# Substitutions in a minibinder against the KH-like domain of Der

The target is the KH-like domain of the GTPase Der from Aromatoleum aromaticum.

Target sequence: VNLSTPRLTRTMQAALAKQAPPRHGVFRPKMRYAHQGGNNPPVVVIHGAALDHVPTSYVRYLERTFMEAFKLQGTPLRIQFRTAH

Starting binder sequence: DYREIRRIFAAFMAEFVRDNEQENREIRAAGGDRRGIAEIHAKYDAIDAASDEDFITKLEADDAERNRREALRQGRPPPQ

Folding the sequences together gives this model.
Amino acid sequence: VNLSTPRLTRTMQAALAKQAPPRHGVFRPKMRYAHQGGNNPPVVVIHGAALDHVPTSYVRYLERTFMEAFKLQGTPLRIQFRTAH
Amino acid sequence: DYREIRRIFAAFMAEFVRDNEQENREIRAAGGDRRGIAEIHAKYDAIDAASDEDFITKLEADDAERNRREALRQGRPPPQ
């Protein structure tokens, strides 16, 4: 599976606009861009700020969004976060 | 061309680091003022959205050009 950075990032943006991640404290999760970090299974790496406390339920929402957008239903997909400090 | 992609990422990352650092400084200086923090969030959401759009648009253009070159190499009509 080959998932381009701009397509992943646009899909992520649409998911965020539909349902924002919950706040945790005074810092909000900020997801800036997404790229593919691996294959077999596909791994989507999301870069941003304050991503240490994204709840599991929101991660599952993102997984569903990517799987539906890229027609990967039945294929496990993993999400990893990279937080800038 | 990998040189152009690297320049696009470098510019974005420089903006991201600078703006994130400045936002964090402003939040810390707000001292728990919830209204002030909300204003800071809104300010940097707008700045980030503009930077993100510029970045993604440039990457989309690069992808489109790469796809066009690949289609021409294979003898197919280029994509939009």
């Amino acid at each position: 599976v080959n998932l381009s950075t701009p397509r992943l990032t646009r899909t992520m943006q649409a998911a965020l606009a539909k349902q924002a991640p919950p706040r945790h404290g005074v810092f909000r999760p900020k997801m800036r861009y997404a790229h593919q970090g691996g294959n077999n299974p596909p791994v989507v790496v999301i870069h941003g700020a304050a991503l240490d406390h994204v709840p599991t339920s929101y991660v599952r929402y993102l997984e569903r969004t990517f799987m539906e957008a890229f027609k990967l239903q039945g294929t496990p997909l993993r999400i990893q976060f990279r937080t800038a400090h | 061309d990998y040189r152009e992609i690297r320049r696009i990422f470098a510019a974005f990352m420089a903006e991201f680091v600078r703006d994130n650092e400045q936002e964090n400084r402003e939040i810390r200086a707000a001292g728990g003022d919830r209204r002030g923090i909300a204003e800071i969030h809104a300010k940097y959401d707008a700045i980030d959205a503009a930077s993100d759009e510029d970045f993604i648009t440039k990457l989309e253009a690069d992808d489109a050009e790469r796809n066009r070159r690949e289609a021409l190499r294979q003898g197919r009509p280029p994509p939009q």

All structures here are computed, and every effect on binding is a prediction rather than a measurement.

## N20S and E53P

The N20S/E53P variant is predicted to bind far worse than the starting design, which remains the running best. In binder helix 2, E53 forms a salt bridge with target R10, whereas proline makes no lasting contact and may distort the helix. Position 20, in helix 1, only grazes the target before and after. Binder F9 and F12 also lose their packing against target Y33. Proline is the likelier cause, although the substitutions are not tested separately.

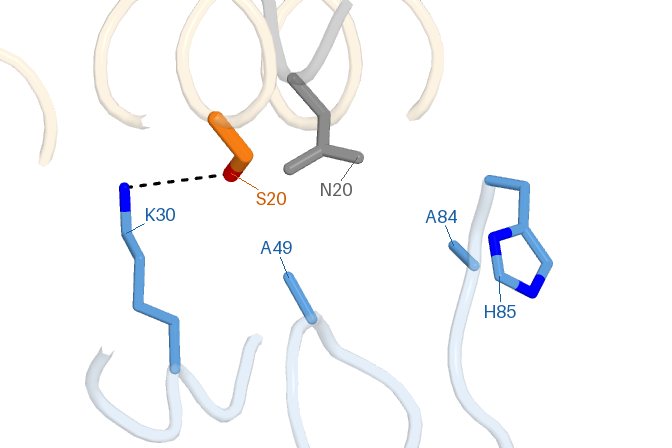
N20S beside target K30, A49, A84 and H85, with the old side chain in gray, the new one in orange and target residues in blue. Throughout, dashed lines are the polar contacts of just the one model drawn; the discussion ignores those that don't recur across predictions.

## I56M

With I56M, modelled binding rises, and this variant becomes the running best. Both side chains pack from helix 2 against target P6, T9 and R10, so the contacts alone do not explain the gain. Methionine is unbranched and flexible, and may fit this patch more comfortably. Elsewhere, binder E23 gains a salt bridge with target R28, while binder H41 loses a hydrogen bond to it.

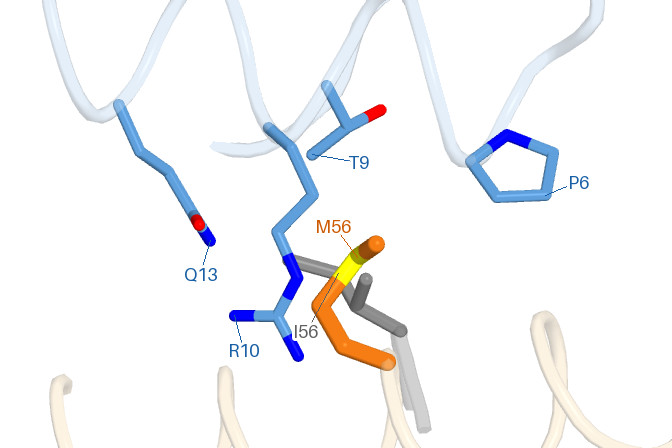
I56M beside target P6, T9, R10 and Q13.

## N24F

For the N24F variant, we expect binding on par with the running best, and the substitution is not kept. Asparagine in helix 1 already rests against target F27, and phenylalanine does the same. Any benefit from pairing two rings may be offset by loss of the salt bridge between binder E23 and target R28.

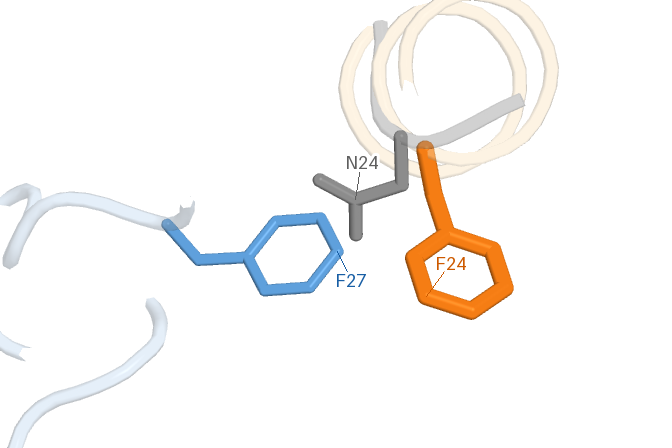
N24F beside target F27.

## L59K

The L59K variant is predicted to bind worse than the running best and is set aside. Leucine in helix 2 lies at the edge of contact with target T5 and P6, and lysine reaches far enough to pack against both. A charged group may be poorly suited to this uncharged patch. Binder F12 also loses its packing against target R32.

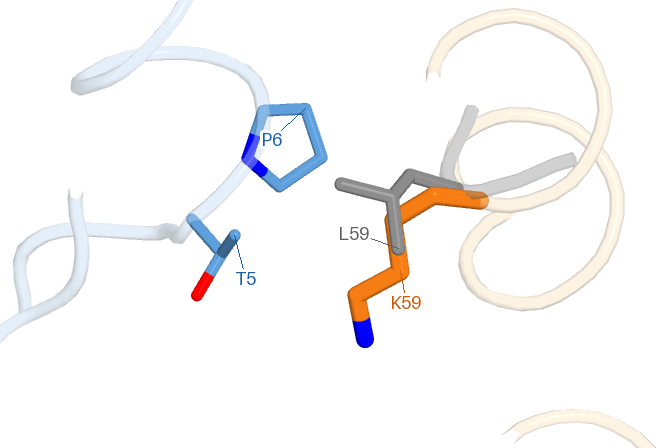
L59K beside target T5 and P6.

## S51A and L59F

With S51A and L59F, both in helix 2, modelled binding drops sharply, and neither is kept. Position 51 only brushes target R32 in either form. F59 packs against target T5 and P6 more fully than leucine does, so the contacts do not explain the loss. The rigid ring may fit awkwardly, but an effect of S51A cannot be excluded.

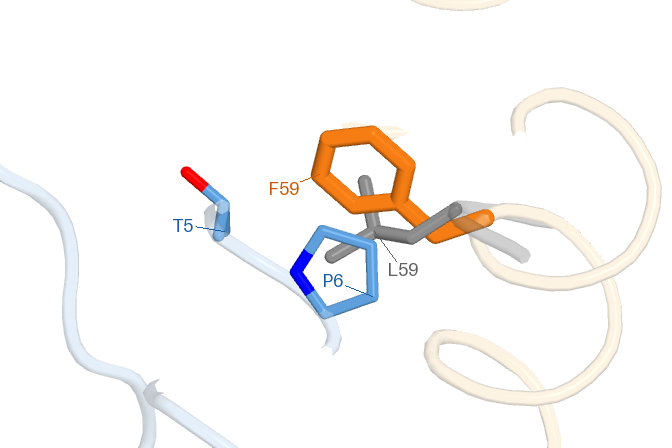
L59F beside target T5 and P6.

## D52H and E60R

For the D52H/E60R variant, we expect much weaker binding than for the running best, which stands. In helix 2, H52 trades a salt bridge with target R32 for a hydrogen bond to its backbone and packing against target Q13 and R32. R60 puts a positive charge beside target R10, formerly the partner of E60, and binder E53 loses its bridge to R10 too. Repulsion plausibly contributes, though the substitutions' effects are not separated.

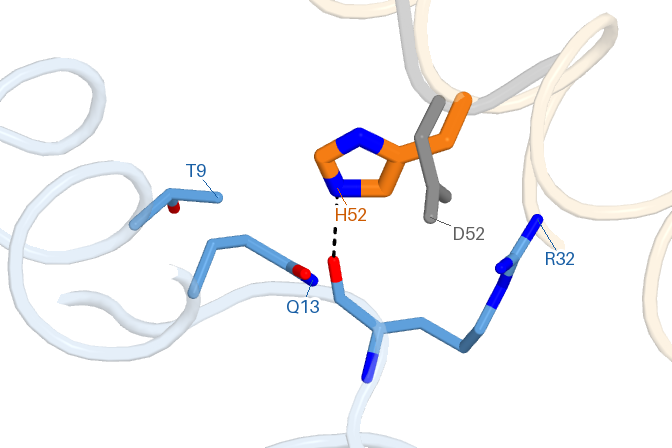
D52H beside target T9, Q13 and R32.

## R28L and D52P

The R28L/D52P variant is predicted to bind far worse than the running best and is discarded. Binder L28, in helix 1, packs against target F27, which the arginine hardly reaches. P52 gives up the salt bridge with target R32 and, lacking an amide hydrogen, may disrupt helix 2. Binder I27 and H41 also lose contacts with target V26, consistent with a wider disturbance.

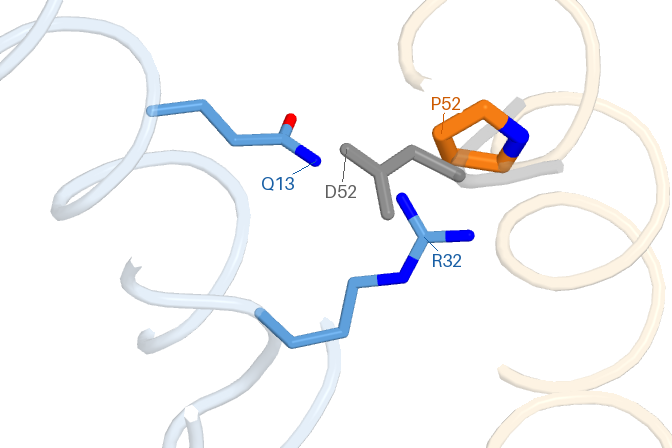
D52P beside target Q13 and R32.

## F12L and Y44R

With F12L and Y44R, modelled binding falls steeply, leaving the running best unchanged. In helix 1, F12 packs against target R32 and Y33, whereas the smaller leucine only skims R32. In helix 2, R44 brings positive charge near target R28 and K30, and binder E23 loses its salt bridge to K30, although binder D45 gains one. Lost aromatic packing and unfavorable charge could both contribute.

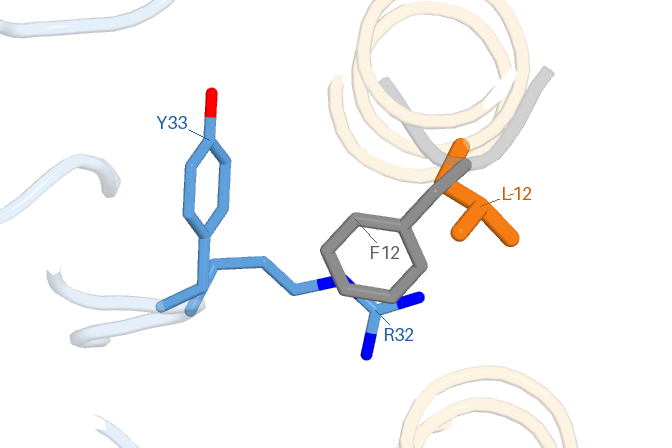
F12L beside target R32 and Y33.

## H41Y and M56I

For the H41Y/M56I variant, we expect binding comparable to the running best, so H41 and M56 stay. In helix 2, Y41 keeps the hydrogen bond to the backbone of target V26 and adds packing against target R23, but loses a backbone hydrogen bond to target R28. I56 touches the same residues as methionine. Since isoleucine alone ranks below methionine, tyrosine may be compensating.

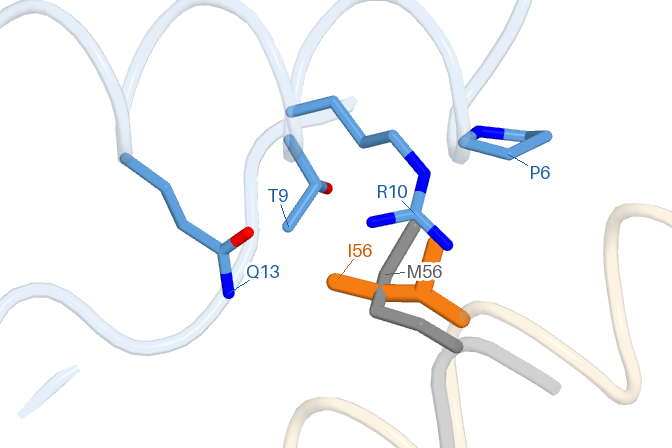
M56I beside target P6, T9, R10 and Q13.

## E60Q

The E60Q variant is predicted to bind worse than the running best and is not kept. Glutamine is similar in size to glutamate but neutral, and the salt bridge with target R10 gives way to marginal contact with target P6 and R10. This single substitution suggests that the negative charge itself matters here.

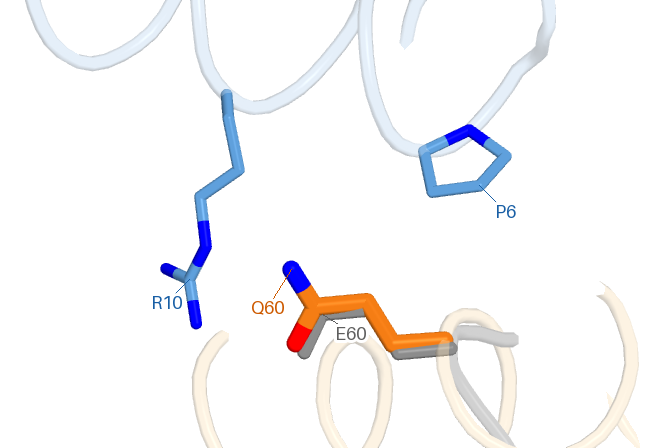
E60Q beside target P6 and R10.

## F9W

With F9W, modelled binding drops, and the running best stands. Tryptophan preserves this helix 1 position's packing against target Y33 and adds a hydrogen bond to it. The contacts do not account for the decline, but the indole may be too bulky for the site.

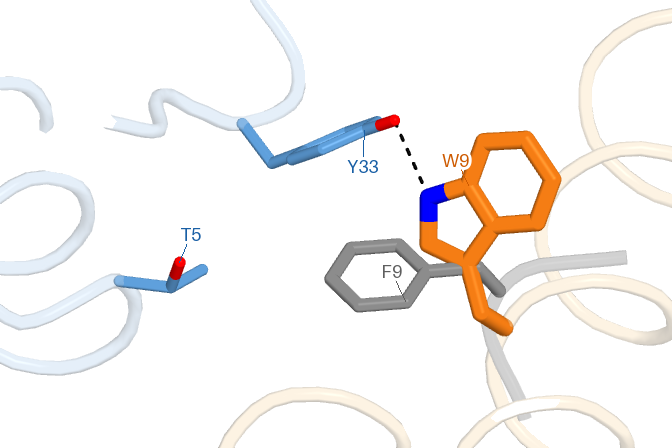
F9W beside target T5 and Y33.

## D52Q

For the D52Q variant, we expect binding level with the running best, and D52 is retained. Glutamine replaces the salt bridge to target R32 with packing and hydrogen bonds to its side chain and backbone. Binder D48 likewise exchanges its bridge to R32 for a backbone hydrogen bond. Neutral polar contacts apparently can stand in for charge here.

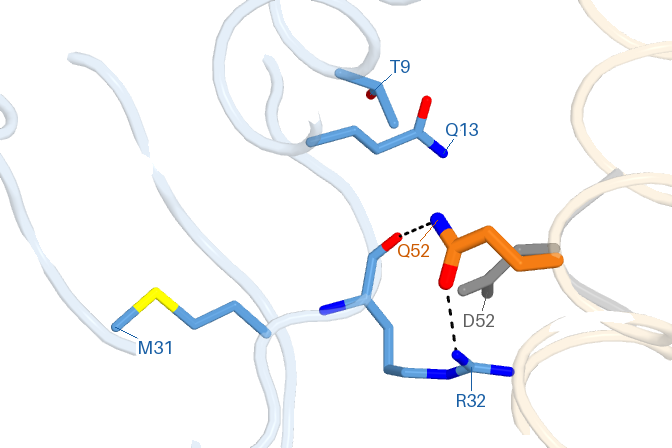
D52Q beside target T9, Q13, M31 and R32.

## M13R and E21R

The M13R/E21R variant is predicted to bind better than the running best and replaces it. In helix 1, R13 forms a hydrogen bond with target Y33, against which methionine packs. E21 has no stable contact, whereas R21 donates a hydrogen bond to the backbone of target H85. Binder F16 also gains packing against Y33. The reach of arginine may help, but neither substitution can be credited alone.

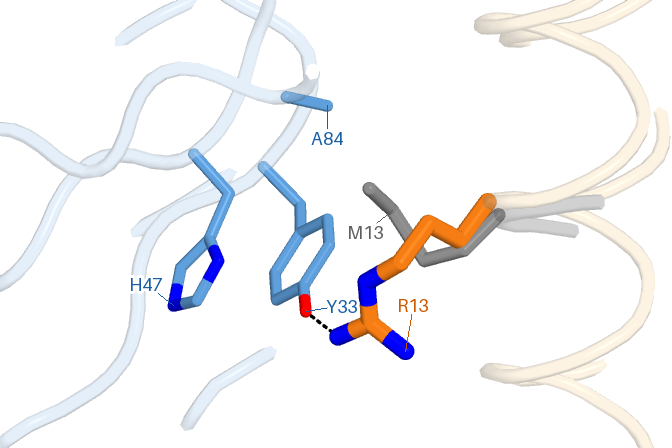
M13R beside target Y33, H47 and A84.

## F55Y

With F55Y, modelled binding drops sharply, so F55 stays. Phenylalanine in helix 2 packs against target Y33, while tyrosine scarcely contacts it. The added hydroxyl may lack room or a polar partner, displacing the ring. A restored hydrogen bond from binder H41 to the backbone of target V26 evidently does not compensate.

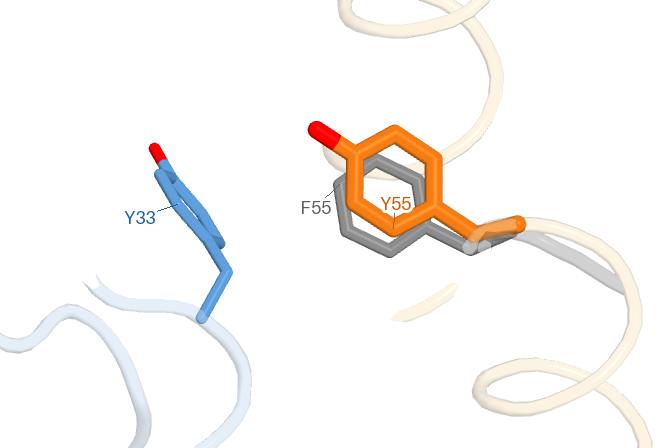
F55Y beside target Y33.

## H41Q and D48Y

For the H41Q/D48Y variant, we expect weaker binding than for the running best, and neither substitution is kept. Q41 still packs against target R28 but loses the backbone hydrogen bond to it. Y48, also in helix 2, lies against target K30 and R32 without aspartate's salt bridges to them. Packing seems a poor replacement for these polar contacts, though either substitution could be responsible.

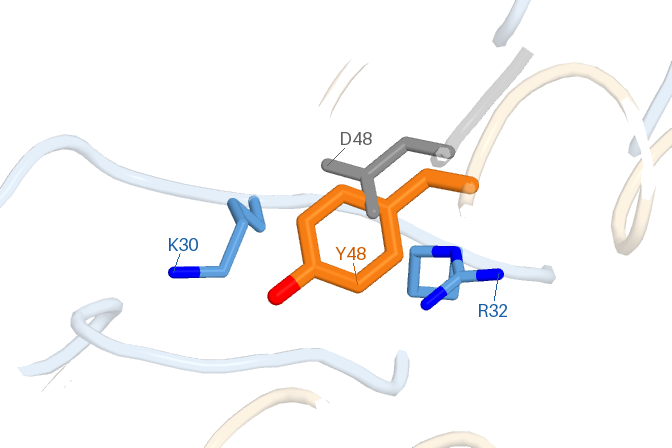
D48Y beside target K30 and R32.

## I5E and F9I

The I5E/F9I variant is predicted to bind better and becomes the running best. In helix 1, I5 has no persistent target contact, and E5 only grazes target T5 and P6. I9 keeps the packing against target Y33 but not T5, and binder R13 loses its hydrogen bond to Y33. These contacts do not explain the gain. A smaller residue at 9 or a polar one at 5 may fit better.

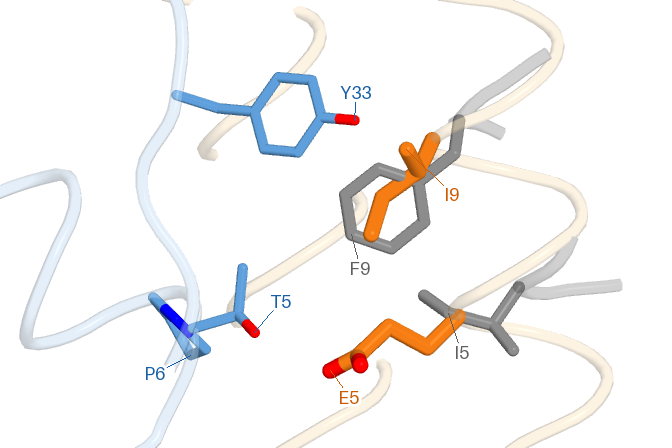
F9I and I5E beside target T5, P6 and Y33.

## R13K

With R13K, modelled binding holds steady, and R13 is retained. The arginine now only brushes target H47 and A84, and lysine is similarly peripheral to target Y33 and H47. With little contact at stake and the charge preserved, the two appear interchangeable.

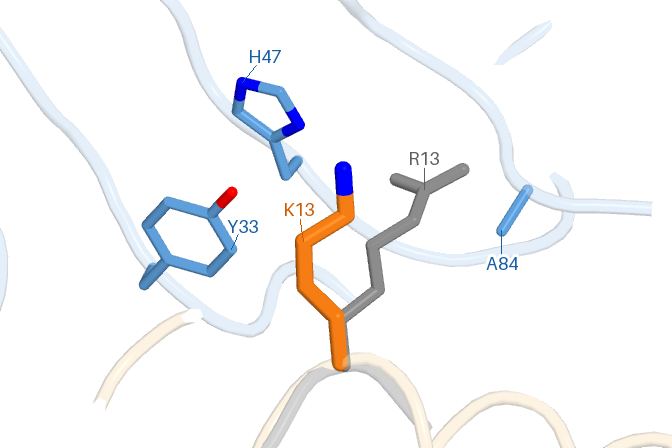
R13K beside target Y33, H47 and A84.

## The design with I5E, F9I, M13R, E21R and I56M

The best design overall carries these five substitutions and is predicted to bind far better than the start, with a confidently modelled interface.

Final binder sequence: DYREERRIIAAFRAEFVRDNRQENREIRAAGGDRRGIAEIHAKYDAIDAASDEDFMTKLEADDAERNRREALRQGRPPPQ

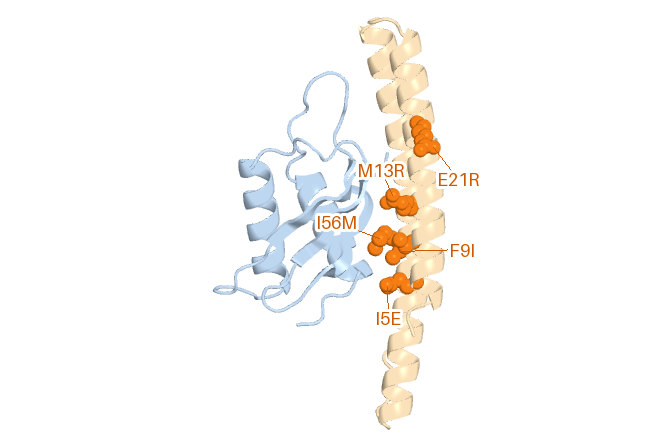
The final complex, with the target in pale blue, the binder in pale orange and side chains that differ from the start as orange spheres.

## What the predictions favor

The predictions favor acidic side chains facing the target's basic ones. Binder E23, D45, D48 and D52 pair with the group formed by target R28, K30 and R32, while binder E53 and E60 pair with target R10. Glutamine is tolerated at 52 but costly at 60.

They also favor closely fitted nonpolar packing: binder I9, F12, F16 and F55 around target Y33, methionine at 56 against target P6, T9 and R10, and leucine at 59 beside target T5 and P6. Binder I27 and H41 engage the loop carrying target V26 and R28, and binder R21 supplies a long hydrogen bond donor for the backbone of target H85.

Single substitutions argue against tryptophan at binder position 9, tyrosine at 55 and lysine at 59. With less certainty, paired substitutions argue against proline in helix 2, positive charge at 44 or 60, a smaller residue at 12, and aromatic rings at 48 or 59. An added contact does not by itself improve predicted binding.